# An antibody Fv against an AraC family transcriptional regulator

This site on an AraC family transcriptional regulator from Pseudomonadota poses a problem of mixed chemistry. Its helices and loops place acidic and basic side chains among threonines, nonpolar groups and exposed backbone. A binder has to cover the nonpolar surface without leaving buried charges or hydrogen-bonding groups unpaired.

Target sequence: MLRVARALIDDPADARAIDAWAALACVSERTLSRRFVEETGFSFRVWRQRAKLMRALEMLAEGQAVTTIALDLGYATASGFIALFRRTFGEPPAAYRADVIDAGRVDP

Starting Fv: VH: QVQLQQSGPRLVRPSQTLSLTCAISGDSVSNSGALWSWIRQSPSRGLEWLGRTLAKPDGGNKYAVSVESRITVNPDTSRNQFTLQLNSVTPEDTALYYCARLRDSDYQLIGFDYWGQGTLVTVSS VL: QSALTQPASVSGSPGQSITISCTGTSSDVGRLRFIHWYQQHPDKAPKVLLYEASKRASGVSSRFSGSKSGNTASLTISGLQAEDQADYHCQSYRQGGRGVFGGGTKLTVL

Structure prediction before any mutation:
């Protein structure tokens, strides 16, 4: 479980389904699902979604375009990514990027 | 207004490295709204996406799996250009090579909206 | 073969409508992420027609329209004209952002 959860953080665009991850961890899918919730507090699906959104924060802080982020993280549409980001963090991705860039400036 | 001008050899020997350059005018290779890309075309394979760069220090490069062990795309901010290097070429790498801009706004992925003129590269002994 | 399947050729007469399909054949591309359409005349680079399945690029005639349903995207050309004779390519992305092109469709105007 810990290795799977960490692997998803390290590569959030990894598309492998839970059964493939269970095989790699040498456990049943049912066991992986149960232990994932017990140890992380989130289902596998929700954990993967959160890993993508955390990577998106990093990519936004680097100044990357919102649609490039959605593309690279495997979202089907930019609007879907924007809606999910807003629901999760309370502001759209472009606003977050502007806030972070402003906060990083040193006032001369 | 945006123009992509390609340069490079038309003949490369097997096992050598294919090097092509794409010079950009009317835009910057550092434009965060663009992914600078290489695409090739052949009768047997059609259009084939090879790779792209974001022109930033932490990477952002992605390559097609079929060539990823042999390909490098390098941005050059000082000359406002980007290059393709394809190592260990074989006759199967014979194709018409294009550079192109994948245009990305914050809310729309427009696609490859500007293309170079194309460079026909033959790999032959 | 390509992960995006297109018919090799289609034909139509001036004034008619034709449709070109593009189908994702794997789970990696079956969602048809950010699907684009390009027109390519002989000896020229491709030119973007549609992006995000149905949105027209700047300067593209309203005779070109697109749709997506399930694993299949469609390009429709209405009021077919002689200059529409060209190759048409669909293009999408694998999960992770790697690009992929369809095999292309040659349109013949009769």
């Amino acid at each position: 479980m810990l290795r799977v959860a960490r692997a998803l953080i390290d590569d959030p665009a990894d598309a492998r389904a839970i059964d493939a991850w269970a095989a790699l961890a040498c456990v049943s899918e049912r066991t992986l699902s149960r232990r994932f919730v017990e140890e992380t507090g989130f289902s596998f699906r929700v954990w993967r979604q959160r890993a993508k959104l955390m990577r998106a924060l990093e990519m936004l802080a680097e100044g990357q375009a919102v649609t490039t982020i959605a593309l690279d993280l495997g979202y089907a549409t930019a609007s879907g990514f924007i809606a999910l980001f807003r629901r999760t963090f309370g502001e759209p991705p472009a606003a977050y990027r502007a806030d972070v860039i402003d906060a990083g400036r040193v006032d001369p | 207004q945006v123009q992509l001008q390609q340069s490079g050899p038309r003949l490369v020997r097997p096992s050598q490295t294919l090097s092509l350059t794409c010079a950009i005018s009317g835009d910057s290779v550092s434009n965060s709204g663009a992914l600078w890309s290489w695409i090739r075309q052949s009768p047997s394979r059609g259009l084939e996406w090879l790779g792209r760069t974001l022109a930033k220090p932490d990477g952002g490069n992605k390559y097609a799996v079929s060539v990823e062990s042999r390909i490098t795309v390098n941005p050059d901010t000082s000359r406002n250009q980007f290059t393709l290097q394809l190592n260990s070429v074989t006759p199967e790498d014979t194709a018409l090579y294009y550079c192109a801009r994948l245009r990305d706004s914050d809310y729309q992925l427009i696609g490859f909206d500007y293309w170079g003129q194309g460079t026909l590269v033959t790999v032959s002994s | 073969q390509s992960a995006l399947t297109q018919p090799a050729s289609v034909s139509g007469s001036p004034g008619q409508s034709i449709t070109i399909s593009c189908t994702g054949t794997s789970s990696d591309v079956g969602r048809l992420r950010f699907i684009h359409w390009y027109q390519q005349h002989p000896d020229k680079a491709p030119k973007v027609l549609l992006y995000e399945a149905s949105k027209r690029a700047s300067g593209v005639s309203s005779r070109f329209s697109g749709s997506k349903s399930g694993n299949t995207a469609s390009l429709t050309i209405s009021g077919l004209q002689a200059e529409d004779q060209a190759d048409y390519h669909c293009q999408s992305y694998r999960q992770g952002g790697r690009g992929v092109f369809g095999g292309g469709t040659k349109l013949t105007v009769l």

All structures and mutational effects described here are inferred from computational predictions, not measured. Numbering is sequential along each chain rather than following an antibody scheme. Binder residues are marked VH or VL, and all others belong to the target.

At the start, VH Arg52, VH Lys56 and VH Asp106 form salt bridges with target Asp72, Glu62 and Arg97, respectively, while VL Phe34 and VL Tyr93 lie against Leu71. Each mutant is built on and compared with the incumbent, the best design so far.

## VH p.Asp104Asn

VH Asp104, in CDR-H3, rests against target Thr67 and hydrogen-bonds to it and to Thr68. Asparagine is predicted to improve binding and is carried forward.

The amide keeps only a bond to Thr68, but VH Ser105 gains a backbone-to-backbone bond with Thr67, and VL Arg33 reaches Gly74. VH Asp58 no longer sits close to the like charge of Glu62, and VH Tyr107 leaves Ile82. A neutral polar group may be cheaper to bury here than a carboxylate.

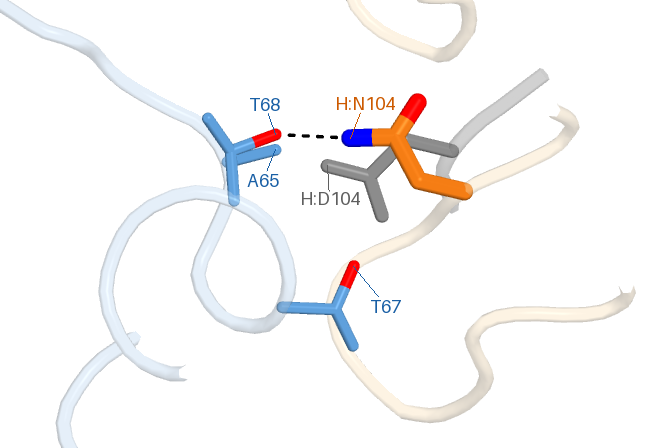
VH p.Asp104Asn near Ala65, Thr67 and Thr68, with the old side chain gray, the new one orange and target residues blue. The close-ups each come from a single predicted structure, whose polar contacts are dashed; the text counts only contacts that most of the models share.

## VL p.Glu52Val

VL Glu52, in CDR-L2, only grazes target Thr77 and Ala78. The valine mutant ranks lower and is dropped.

Valine finds no stable contact, and VL Phe34 loses its packing against Ala76. The glutamate may therefore help indirectly, by positioning CDR-L1.

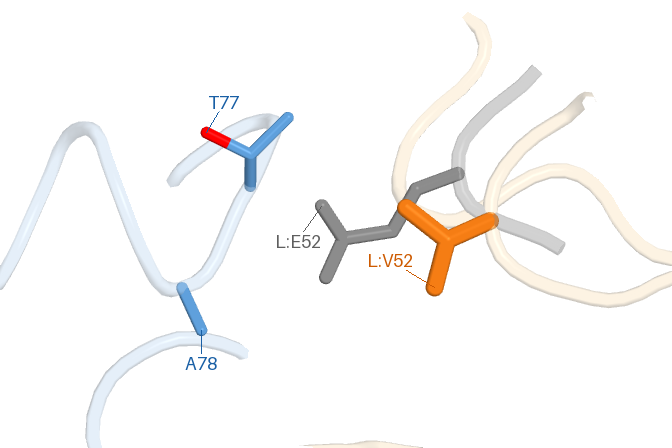
VL p.Glu52Val beside target Thr77 and Ala78.

## VH p.Leu109Val / VL p.Gly97Ser

VH Leu109, in CDR-H3, sits against target Leu71, while VL Gly97, in CDR-L3, brushes Leu71 and Asp72. The predicted effect is negative, so the incumbent stays.

The valine contacts Thr67 and Leu71, and the serine touches Leu71 and hydrogen-bonds to Asp72. However, VL Arg33 loses its Gly74 bond and Tyr75 contact, and VL Phe34 leaves Ala70. These losses may outweigh the gains, though neither mutation can be blamed alone.

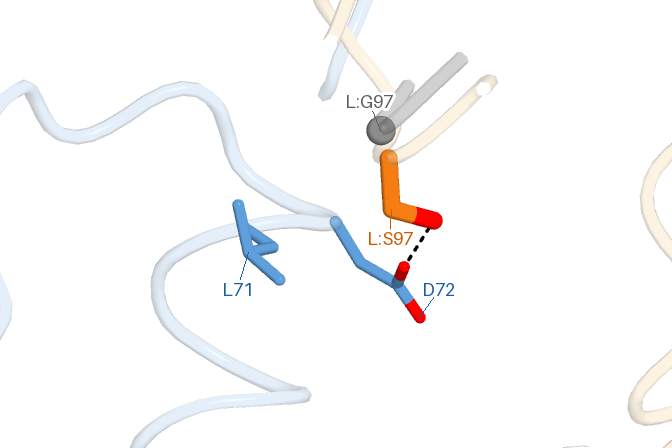
VL p.Gly97Ser with target Leu71 and Asp72.

## VL p.Asp28Asn / VL p.Arg33Asn

In CDR-L1, VL Asp28 skims target Ala15, while VL Arg33 lies along Gly74, Tyr75 and Ala76 and bonds to the Gly74 backbone. Predicted binding is essentially unchanged, and the pair is not kept.

VL Asn28 makes no lasting contact. VL Asn33 takes over the backbone bond to Ala76 from VL Phe34, and VL Arg31 picks up Gly74, suggesting a roughly even exchange.

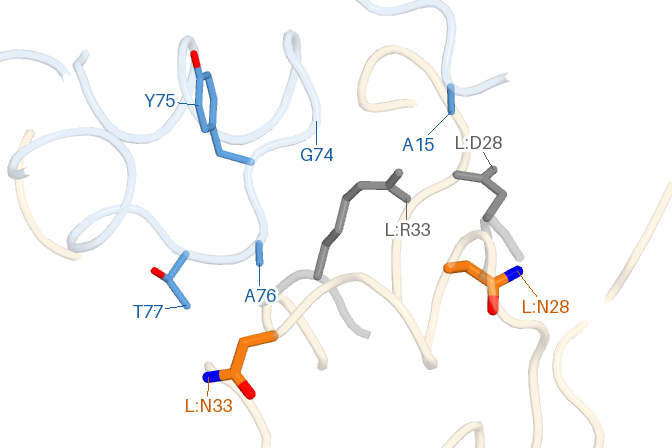
VL p.Asp28Asn / VL p.Arg33Asn with target Ala15 and the stretch from Gly74 to Thr77.

## VH p.Pro57Ser / VH p.Asp58Arg

Neither VH Pro57 nor VH Asp58, both in CDR-H2, consistently touches the target in the incumbent. This mutant ranks higher and becomes the incumbent.

The serine and the arginine's backbone both hydrogen-bond to target Arg55 and Glu62. The arginine also forms a salt bridge with Glu58, despite lying near the positive Arg55, and neighboring loop residues gain contacts with Gln64. Better charge matching and release of the proline's backbone constraint could both contribute.

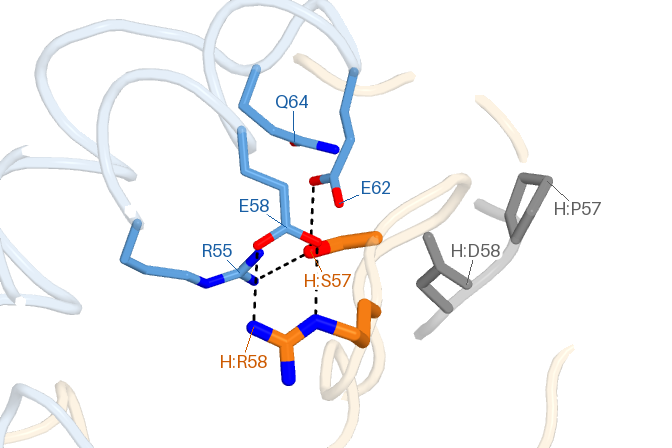
VH p.Pro57Ser / VH p.Asp58Arg near target Arg55, Glu58, Glu62 and Gln64, with the old binder overlaid on the new pose.

## VH p.Ser57Gly / VL p.Phe34Met

VH Ser57 bonds to target Arg55 and Glu62. VL Phe34, in CDR-L1, covers Ala70, Leu71 and Ala76 through Ala78, and pairs its backbone with that of Ala76. Together the mutations are predicted to impair binding severely, and both are discarded.

Glycine gives up the serine's bonds. Methionine retains much of the packing but loses Ala76, and VH Leu109 comes off Leu71. A looser CDR-H2, the missing aromatic ring or both could be responsible.

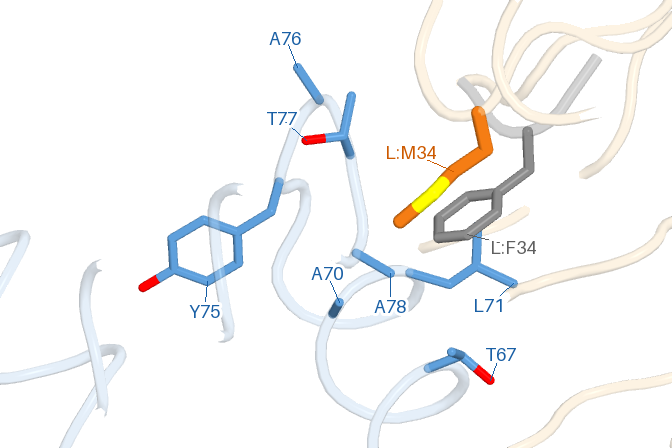
VL p.Phe34Met among target Ala70, Leu71, Ala76, Thr77 and Ala78.

## VL p.Tyr93Ser

VL Tyr93, in CDR-L3, leans on target Leu71. With serine the design ranks far lower, so tyrosine stays.

The short side chain hardly reaches Leu71. CDR-H2 also loses backbone bonds to Gln64 and Glu62, and new bonds elsewhere to Asp10 and Asp72 do not compensate. Removing the ring probably leaves a gap beside the leucine.

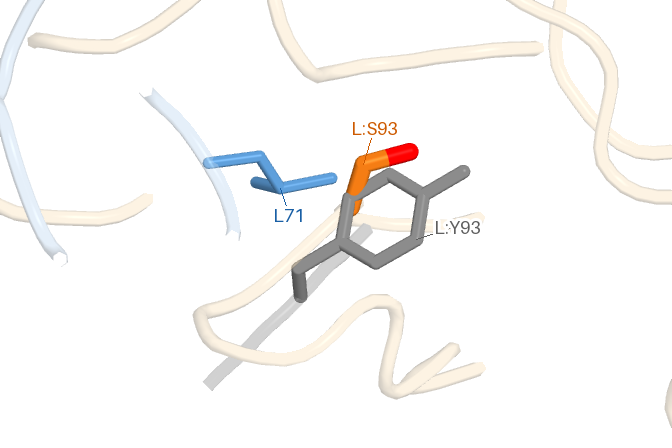
VL p.Tyr93Ser at target Leu71, with the old binder overlaid on the new pose.

## VH p.Gly59Tyr

VH Gly59, in CDR-H2, has no regular partner on the target. The predicted effect of tyrosine is positive, and it joins the incumbent.

It lies against Arg55 and Glu58 and hydrogen-bonds to the latter. The added surface and polar pairing apparently outweigh the loss of loop backbone bonds to Gln64 and of the bond from VH Ser57 to Arg55.

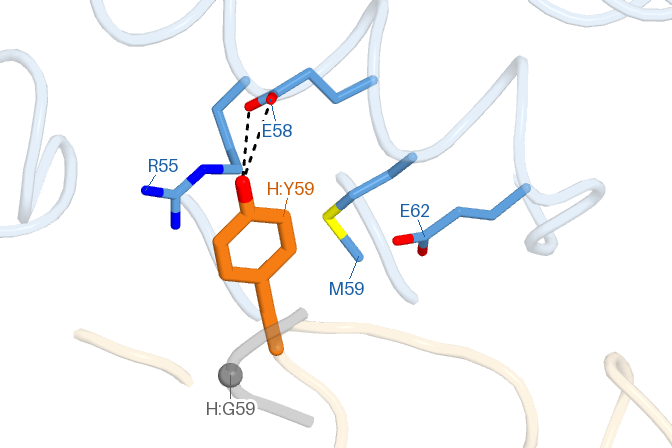
VH p.Gly59Tyr with target Arg55, Glu58, Met59 and Glu62.

## VL p.Tyr93Phe

This mutation removes the hydroxyl from VL Tyr93, which contacts target Leu71. The mutant ranks about level with the incumbent, which is retained.

Phenylalanine still meets Leu71. Taken with the serine result, this suggests that the ring matters and the hydroxyl adds little.

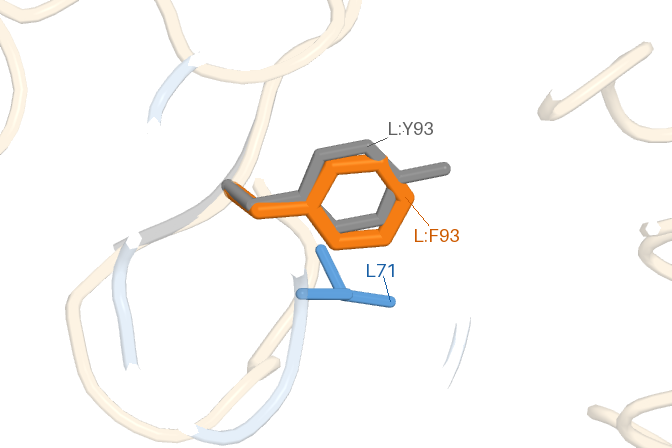
VL p.Tyr93Phe beside target Leu71.

## VH p.Ser105Thr / VL p.Gln95Ser

VH Ser105, in CDR-H3, bonds through its backbone to target Thr67, and VL Gln95, in CDR-L3, bonds to the Ala15 backbone. The pair is predicted to improve binding, and both mutations are kept.

Threonine preserves the Thr67 bonds, the new serine bonds to the Ala13 backbone instead, and VH Lys56 regains its backbone bond to Gln64. These modest shifts do not reveal which mutation helps.

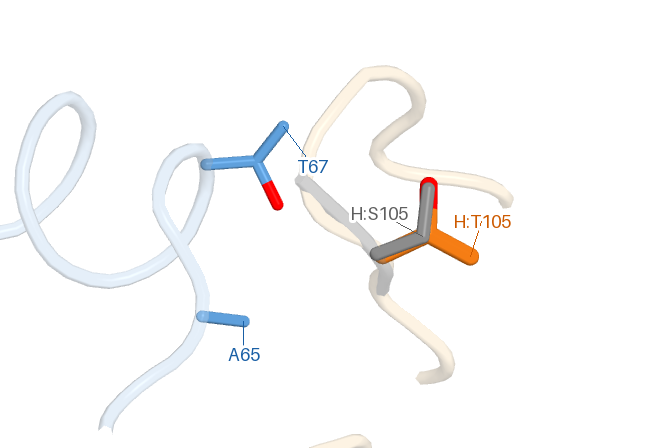
VH p.Ser105Thr near target Ala65 and Thr67.

## VH p.Leu35Asp / VH p.Asn104Asp

VH Leu35, in CDR-H1, rests on target Thr68, to which VH Asn104 hydrogen-bonds. The double mutant ranks lower and is set aside.

VH Asp35 makes no persistent contact. VH Asp104 keeps the Thr68 bond, but VH Thr105 loses its backbone-to-backbone bond with Thr67. This mirrors the earlier single mutation at VH 104, although the lost leucine packing may also matter.

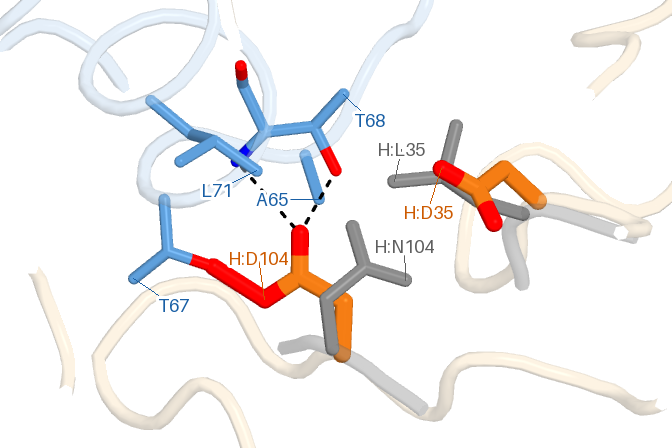
VH p.Leu35Asp / VH p.Asn104Asp around target Thr67, Thr68 and Leu71.

## VH p.Ser32Phe

VH Ser32, in CDR-H1, hydrogen-bonds to the backbone of target Gly63. The predicted effect is neutral, and serine remains.

Phenylalanine spreads over Glu62, Gly63 and Gln64, seemingly trading the hydrogen bond for packing of similar value.

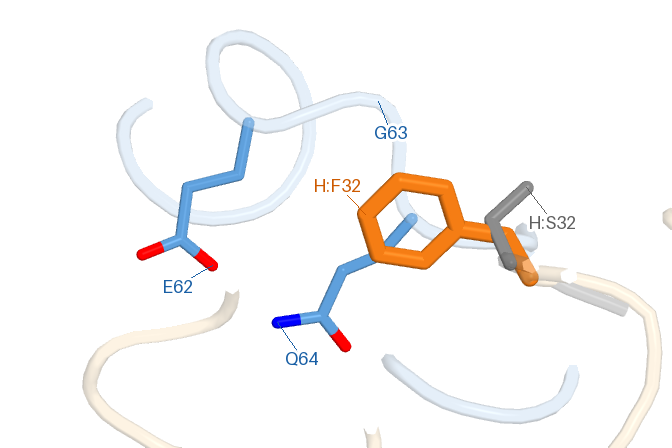
VH p.Ser32Phe with target Glu62, Gly63 and Gln64.

## VH p.Asn104Leu / VH p.Leu109His

Within CDR-H3, VH Asn104 bonds to target Thr68 and VH Leu109 contacts Leu71. The combination is predicted to impair binding and is not adopted.

VH Leu104 touches Thr67 and Thr68 without the hydrogen bond, VH His109 scarcely reaches Leu71, and VL Phe34 loses its backbone bond to Ala76. Each new side chain plausibly mismatches its partner's polarity, but their effects cannot be separated.

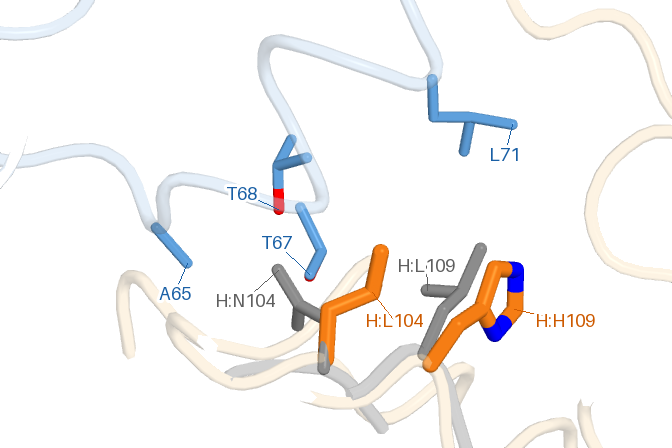
VH p.Asn104Leu / VH p.Leu109His near target Thr67, Thr68 and Leu71.

## VH p.Leu35Tyr

VH Leu35 offers target Thr68 a nonpolar contact. Tyrosine ranks lower, leaving the incumbent in place.

The new side chain still touches Thr68 and adds a hydrogen bond to Asp72, so the contacts do not explain the decline.

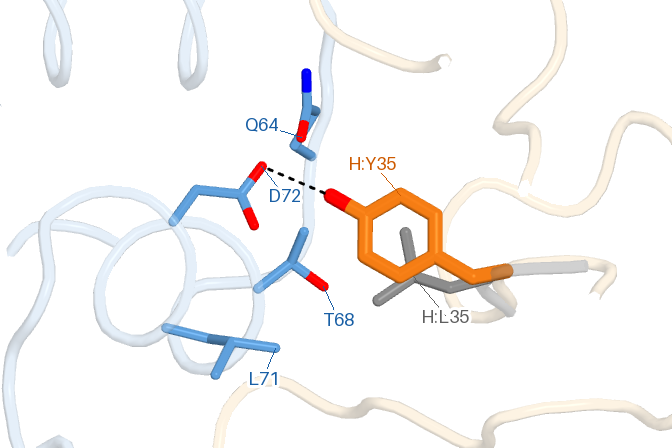
VH p.Leu35Tyr with target Gln64, Thr68, Leu71 and Asp72.

## The resulting design

The best design overall is VH p.Pro57Ser / VH p.Asp58Arg / VH p.Gly59Tyr / VH p.Asp104Asn / VH p.Ser105Thr / VL p.Gln95Ser. It ranks far higher than the start, and its interface is predicted with confidence.

Final Fv: VH: QVQLQQSGPRLVRPSQTLSLTCAISGDSVSNSGALWSWIRQSPSRGLEWLGRTLAKSRYGNKYAVSVESRITVNPDTSRNQFTLQLNSVTPEDTALYYCARLRNTDYQLIGFDYWGQGTLVTVSS VL: QSALTQPASVSGSPGQSITISCTGTSSDVGRLRFIHWYQQHPDKAPKVLLYEASKRASGVSSRFSGSKSGNTASLTISGLQAEDQADYHCQSYRSGGRGVFGGGTKLTVL

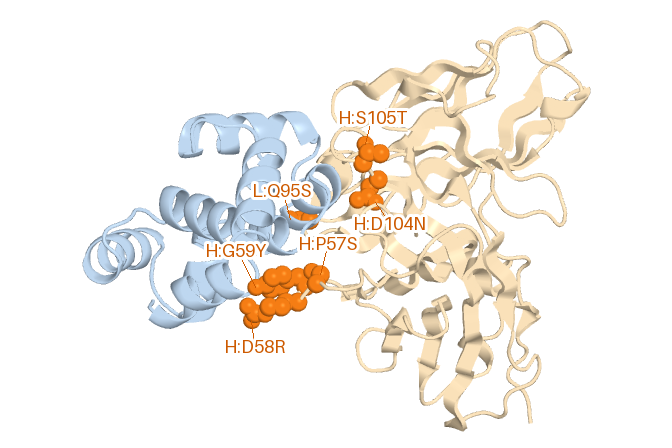
The final complex, with the target pale blue, the binder pale orange and side chains that differ from the start as orange spheres.

## What this target wants from a binder

Around target Leu71, the predictions favor nonpolar cover from VH Leu109, VL Phe34 and an aromatic ring at VL 93, either tyrosine or phenylalanine. At Thr67 and Thr68, they favor a neutral amide at VH 104, backbone hydrogen bonds from VH 105 and leucine at VH 35.

Along the helix bearing Arg55, Glu58 and Glu62, the preferred CDR-H2 has a small hydroxyl at VH 57 and a positive charge at VH 58, introduced together, plus tyrosine at VH 59. The salt bridges from VH Arg52 to Asp72 and VH Asp106 to Arg97 persist, though no mutant tests them.

The predictions disfavor serine at VL 93, aspartate at VH 104, tyrosine at VH 35 and valine at VL 52, as well as the paired changes that replace VL Phe34 or VH Leu109. Overall, they favor extending CDR-H2 contact while preserving the packing around Leu71, and an extra hydrogen bond alone does not guarantee a predicted gain.